# Design review: a minibinder against a gammaproteobacterial DUF3850 domain-containing protein

Target, the DUF3850 domain-containing protein: MKKHHLKTDPQVFQQSLAGLKPFEIRLNDRDFAVGDILVLQETTTTGFRIQEGAPLEYTGSELVTEITSIVSGYGLSDGWVVMGVKPA

Starting minibinder: MKVEEALKFVEEKRPEVAELLKGMSEESLKKFAELMEEDEENYGEAMEKFADEFLIVNLIVIAMDPNISEKDKEIAKKAVKILEKHFEDQ

The predicted pose of the binder on its target:
Amino acid sequence: MKKHHLKTDPQVFQQSLAGLKPFEIRLNDRDFAVGDILVLQETTTTGFRIQEGAPLEYTGSELVTEITSIVSGYGLSDGWVVMGVKPA
Amino acid sequence: MKVEEALKFVEEKRPEVAELLKGMSEESLKKFAELMEEDEENYGEAMEKFADEFLIVNLIVIAMDPNISEKDKEIAKKAVKILEKHFEDQ
Repeated sequence: MKKHHLKTDPQVFQQSLAGLKPFEIRLNDRDFAVGDILVLQETTTTGFRIQEGAPLEYTGSELVTEITSIVSGYGLSDGWVVMGVKPA
Repeated sequence: MKVEEALKFVEEKRPEVAELLKGMSEESLKKFAELMEEDEENYGEAMEKFADEFLIVNLIVIAMDPNISEKDKEIAKKAVKILEKHFEDQ
């Protein structure tokens, strides 16, 4: 079991916290595995704005989830996965 | 929701994907519409807000289903690839 920390846009984080986004679509650059923990870390602004030069800042809110499934292929580009997640 | 409503939702978000999906059989489209209805019921506004992601997940479910024809699975996979190009990683 590994823990992965993922910065998460504030509007996405709030939907995940409310139980309204039960999956994560991510580039698997960290060897995600079923049973691993994803710690979603709410940022103060979007990843798009951060890429444009806004500072990376966190609100301090986190959501702990567990990977329940991982799917690759089926039209996804190499390295991309869809992960089912549940609250941990 | 009915197939017609599901296709309209896709058309409003991604017209090129909707055109591709119209090539699927009625049976495959009914399954897709059932998945969309379940998402609307369970996730409401989030489904609309993250439409590309919900569509990707539902089309992968179609592509994985052993009861779906190879033709319709290939359509679903092509749709996933198109949707992925519009999706931004966090």

All structures and binding effects here were computed, and experiments might show something different.

## The contacts with target Val12, Leu20, Ile25 and Ser77

The first mutant combined N42L and F50W and was predicted to bind more weakly than the starting design, which remained the current lead. In binder helix 3, Asn42 had grazed target Leu20, whereas Leu42 made no lasting contact. The binder's loop residue Phe50 had rested against target Val12 and Gln15. Trp50 kept both and reached target Lys21, while binder Glu53 lost its salt bridge to that lysine. The larger ring may have disturbed its surroundings, but neither mutation was tested alone.

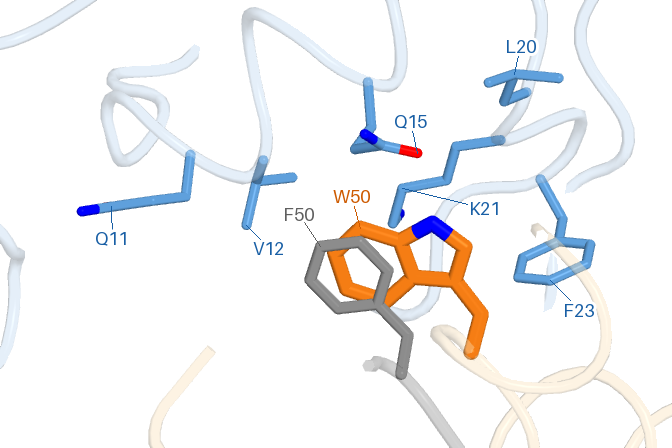
F50W, with the old side chain in gray, the new one in orange and target residues including Val12, Gln15 and Lys21 in blue. These views use one predicted model apiece and draw its polar contacts as dashes; the text counts only contacts that most of the models share.

Pairing I56V with E84Y was disfavored by the calculation. Ile56 in binder helix 5 had touched target Ile25, and Glu84 in helix 6 had lain against target Leu76 while hydrogen bonding to Ser77. The mutant could not be placed reliably, so a thinner hydrophobic contact and lost hydrogen bonds were only possible explanations.

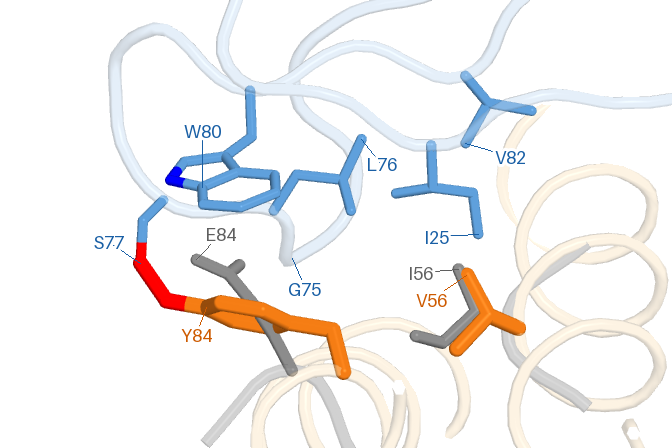
E84Y and I56V, shown with target Ile25, Leu76, Ser77 and Trp80.

With Y43L and I56K, predicted affinity fell sharply. Tyr43 in binder helix 3 had covered target Leu20 and Pro22, and the new binding geometry was uncertain. Removing that broad ring could have been costly, as could putting a charge beside the target's nonpolar Ile25.

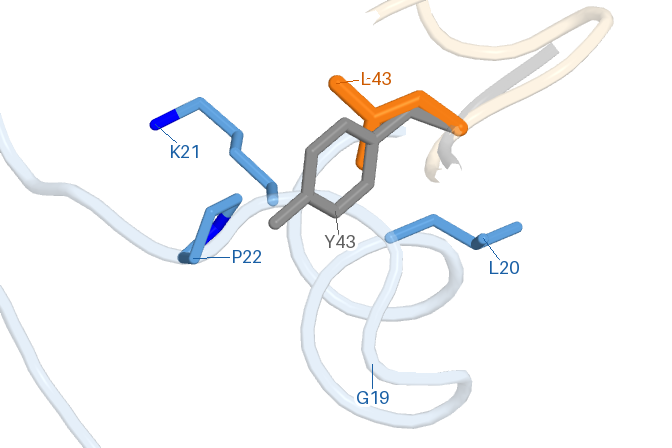
Y43L near target Leu20 and Pro22, with the mutant laid onto the earlier design's pose.

## Target Phe23 and the edge of binder helix 3

F54Y left predicted binding about the same, and the current lead kept Phe54. Both rings at this helix 5 position sat against target Phe23. Tyrosine added a hydrogen bond to the backbone of target Leu20, but the bond may only have repaid the cost of taking its hydroxyl out of water.

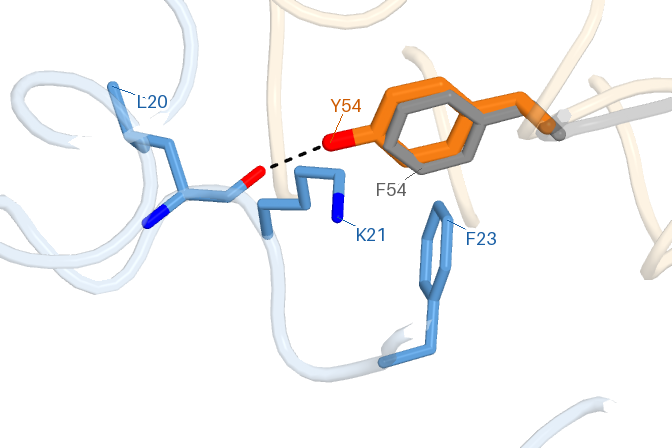
F54Y beside target Leu20, Lys21 and Phe23.

At the same position, F54L came out behind in the prediction. No dependable pose showed whether leucine still reached target Phe23. Together with the tolerated tyrosine, this suggested that the site preferred an aromatic ring to a smaller, branched hydrophobic group.

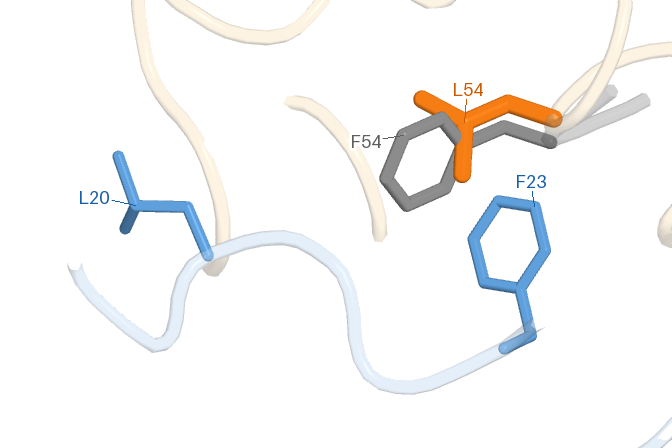
F54L with target Leu20 and Phe23.

The calculation was indifferent to E40Y, which was not kept. Neither glutamate nor tyrosine at this helix 3 position held a contact with the target, so the new ring apparently had nothing to bind.

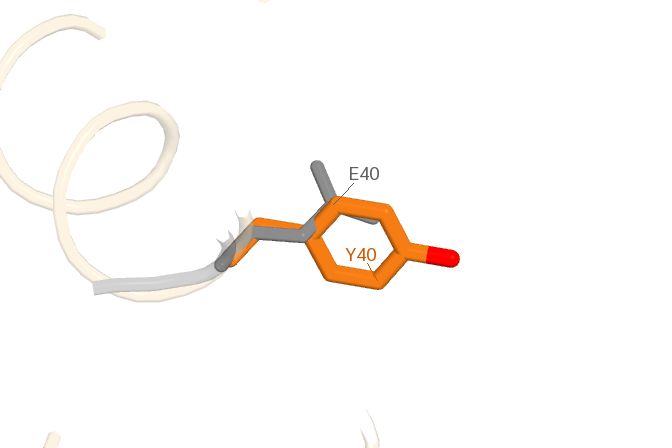
E40Y, with no target residue close enough to be drawn.

## The surfaces around target Tyr74, Leu20 and Lys21

M64Q made little difference to predicted affinity and was set aside. Met64 in binder helix 5 had touched target Val71 and Tyr74, while glutamine, similar in length but polar, retained only Tyr74. The Val71 contact therefore appeared dispensable.

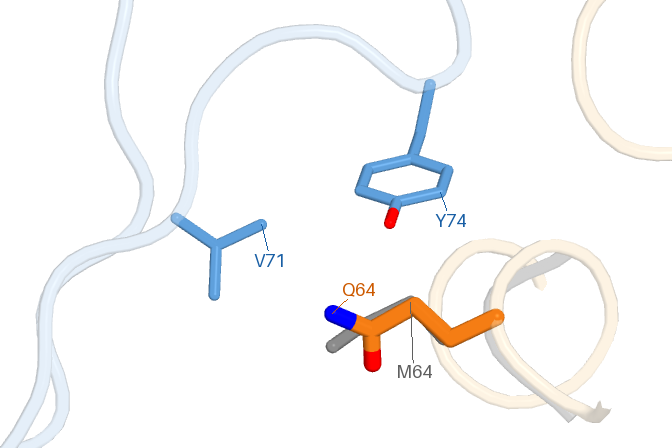
M64Q next to target Val71 and Tyr74.

The mutant carrying A46L and K77W was strongly disfavored by the calculation. Ala46 in binder helix 4 had fitted against target Leu20, and Lys77 in helix 6 had lain along target Tyr74. Both mutations added bulk where the surfaces already met. Crowding was thus plausible, although the modelled complex was too uncertain to show it at either site.

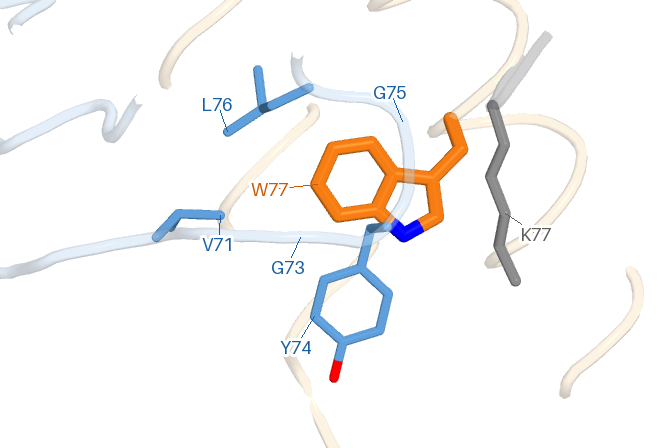
K77W with target Val71 and the stretch from Gly73 to Leu76.

Together, E53W and M64G, both in helix 5, were predicted to diminish binding. Binder Glu53 had touched target Phe23 and Ile25 and formed a salt bridge with Lys21; tryptophan contacted the same residues without the charge pairing. Binder Gly64 scarcely reached target Tyr74, and glycine also tends to loosen helices. Elsewhere, binder Tyr43 lost target Leu20 and binder Phe54 lost target Phe23. New helix 6 contacts with target Gly75 and Trp80 apparently did not compensate, though the cost could not be assigned to one mutation.

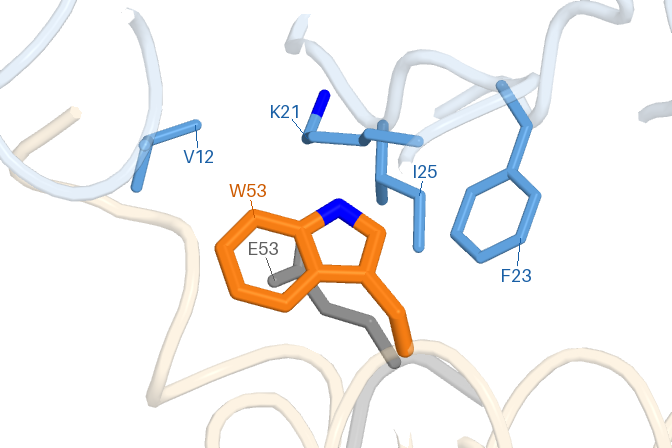
E53W among target Val12, Lys21, Phe23 and Ile25.

## The binder's tail and helices 4 and 5

Q90Y came out level with the current lead in the prediction and was not adopted. The binder's terminal Gln90 had touched target Val12. Tyr90 instead lay against target Gly47 and hydrogen bonded through its own backbone to target Lys7, suggesting a mobile tail that could trade contacts with little consequence.

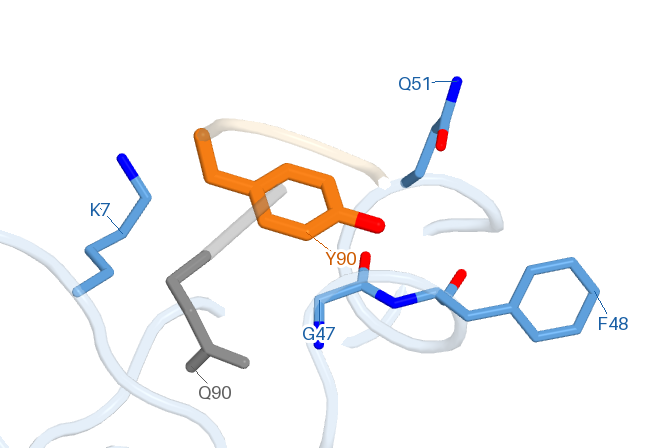
Q90Y near target Lys7, Gly47 and Phe48, with the old binder laid onto the new pose.

Predicted affinity rose greatly with K49Y, and this mutant became the current lead. Lys49 in binder helix 4 had only brushed target Gln11, and tyrosine made similarly light contact with Gln11, Val12 and Gln15. Binder Glu84 gained target Trp80, while binder Glu53 lost its salt bridge and binder Met64 and Asp89 lost target Val71 and Trp80, respectively. A ring may have covered the target helix better than a flexible, charged chain, but the contacts did not explain so large a gain.

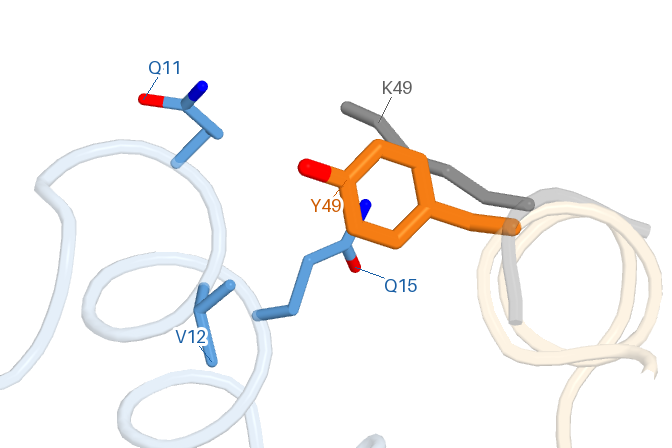
K49Y facing target Gln11, Val12 and Gln15.

On the Tyr49 background, the A46D mutant was predicted to bind far more weakly. Binder Ala46 had met target Leu20, whereas aspartate contacted target Gln15 and hydrogen bonded to it. That bond probably could not pay for losing a nonpolar contact and confining a charge at the interface. The binder's Glu53 salt bridge returned without rescuing the mutant.

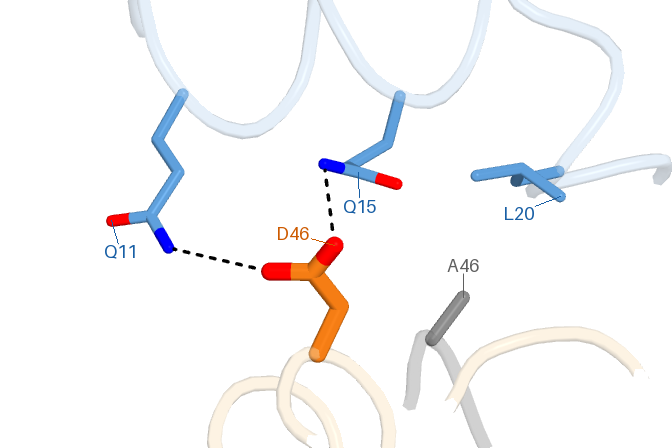
A46D with target Gln11, Gln15 and Leu20.

A63E fell behind the current lead in the prediction. Alanine and glutamate at this helix 5 position both touched target Tyr74, but among several shifts elsewhere, binder Ile60 lost target Leu76. A longer, charged side chain may have suited the aromatic surface poorly and unsettled the neighboring packing.

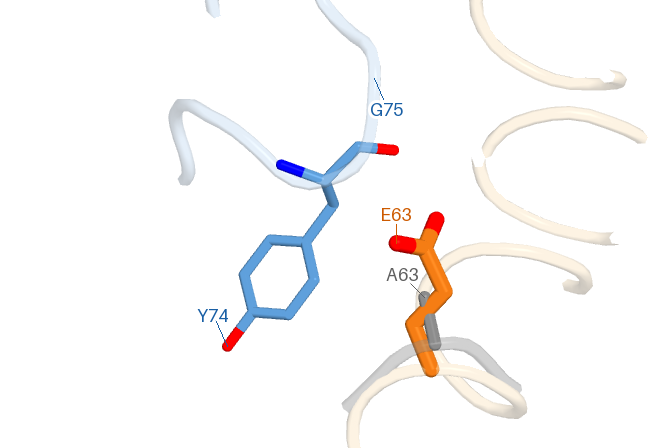
A63E beside target Tyr74 and Gly75.

## Binder helix 6 at target Ser77 and Trp80

The combination of N42K and E84N was predicted to boost binding, and both mutations joined K49Y in the current lead. Binder Lys42, like the asparagine before it, only skimmed target Leu20. Binder Asn84 packed less against target Ser77 than glutamate had, yet kept the hydrogen bonds to it and the contacts with target Leu76 and Trp80. Binder Glu88 now hydrogen bonded to Ser77 and touched Trp80, and the Glu53 salt bridge re-formed, although hydrogen bonds to target Gly75 and Arg26 disappeared. The shorter, neutral Asn84 may have let Glu88 approach, but its effect was not separated from that of Lys42.

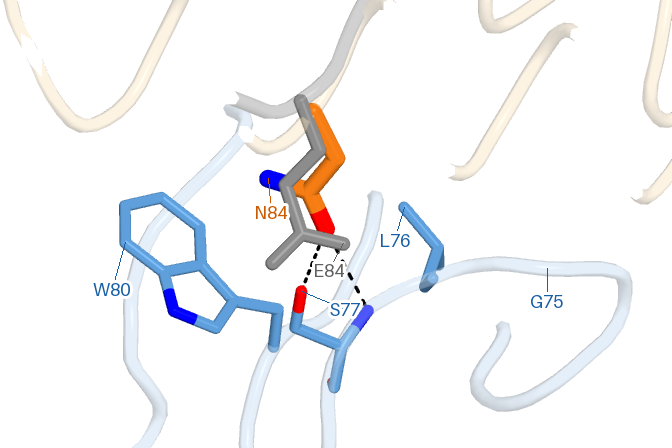
E84N with target Gly75, Leu76, Ser77 and Trp80.

F87I was favored by the calculation and was carried forward. Binder Phe87 had spanned target Ile25 and Trp80, whereas isoleucine touched only Trp80. A more compact hydrophobic group may have seated helix 6 more comfortably, though the contacts alone gave no reason for the gain.

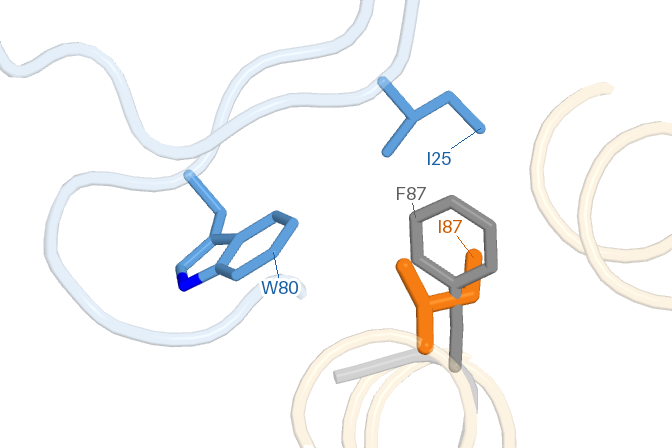
F87I near target Ile25 and Trp80.

With E88P, predicted affinity held steady, so the current lead retained Glu88. Proline gave up the hydrogen bond to target Ser77 and most of the contact with Trp80. Its binder neighbors may have compensated: Asn84 gained a hydrogen bond to Ser77, Ile87 reached target Ile25 and Asp89 reached Trp80. Proline's tendency to break helices probably mattered little so near the chain's end.

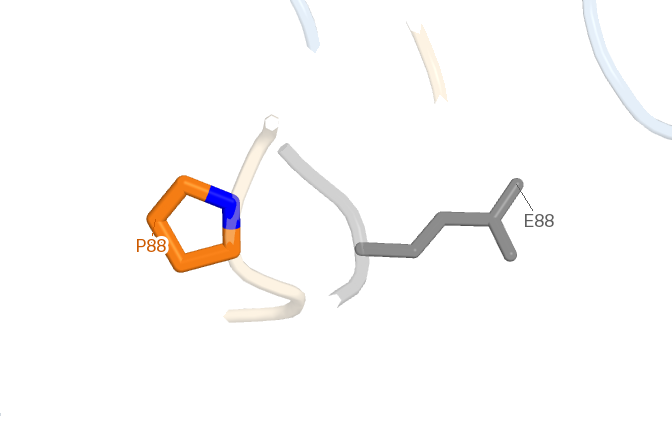
E88P, with the old binder laid onto the new pose and no target residue near enough to be drawn.

## The target loops at Lys21 and Gly75

F50E had no clear effect on predicted binding and was not retained. In the current lead, binder Phe50 touched target Val12, Gln15 and Lys21, of which glutamate kept only Lys21. Binder Ala46 and Tyr49 picked up contacts with Gln15, perhaps covering for the missing ring.

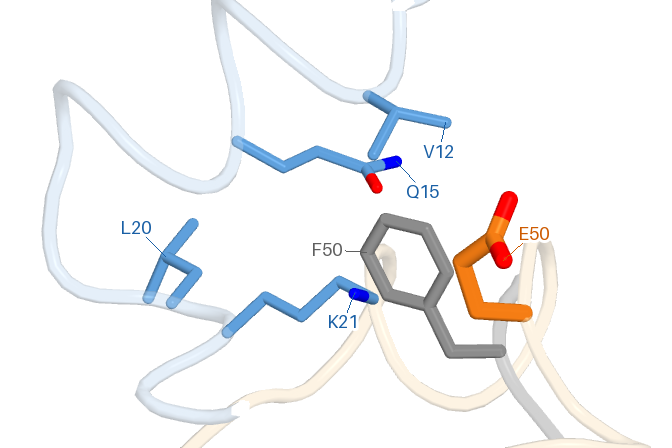
F50E with target Val12, Gln15, Leu20 and Lys21.

The mutant with F54Y and V80F came out far behind in the prediction. Binder Phe54 had rested on target Pro22 and Phe23, and Val80 in helix 6 on target Gly75 and Leu76. No trustworthy arrangement emerged for the new complex. Since F54Y alone had been neutral, albeit in the starting design, the likelier cause was Phe80 crowding the target loop.

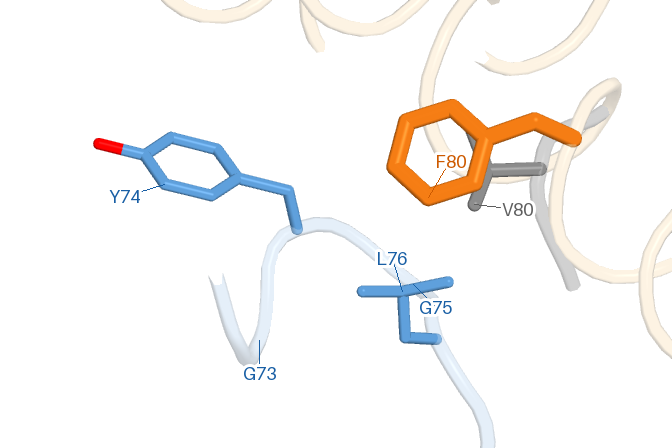
V80F alongside target Gly73, Tyr74, Gly75 and Leu76.

## The whole interface

The best design carried N42K, K49Y, E84N and F87I. It was predicted to bind far more tightly than the starting design, and its interface was modelled with confidence.

Final sequence: MKVEEALKFVEEKRPEVAELLKGMSEESLKKFAELMEEDEEKYGEAMEYFADEFLIVNLIVIAMDPNISEKDKEIAKKAVKILNKHIEDQ

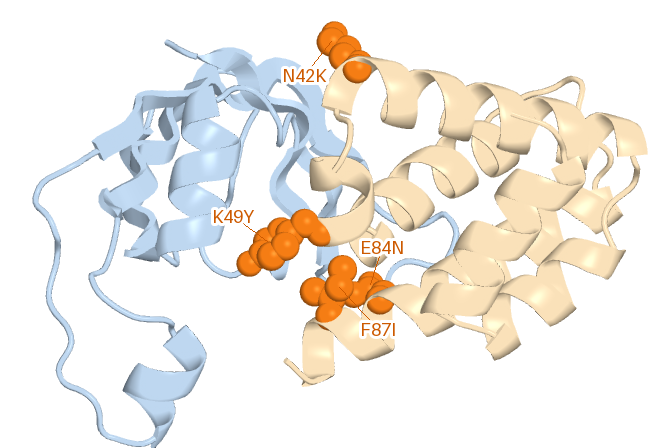
The final complex, with the target in pale blue, the binder in pale orange and the side chains that differ from the start as orange spheres.

The predictions favored a largely hydrophobic binder face. Tyr43 and Ala46 covered target Leu20; Glu53, Phe54, Ile56 and Val57 lay over target Phe23 and Ile25; and Ile60, Ala63, Met64, Lys77 and Val80 lined the target loop from Tyr74 to Leu76. Single mutations supported tyrosine over lysine at binder position 49, an aromatic ring at 54, alanine over an acidic residue at 46 and 63, and isoleucine over phenylalanine at 87. Near target Ser77, the favored design offered hydrogen-bonding side chains, although Asn84 was only tested with Lys42 and Glu88 was replaceable.

The calculations argued against negative charge at binder positions 46 and 63 and against leucine at 54. Paired mutations raised more tentative cautions about added bulk at 46, 50, 53, 77, 80 and 84, a shorter or charged residue at 56, and loss of the ring at 43. Positions 40, 50, 64, 88 and 90 each tolerated a substitution. An extra hydrogen bond or a salt bridge to target Lys21 did not reliably raise predicted affinity, which appeared to depend more on fitting each side chain's size and polarity to the target surface beneath it.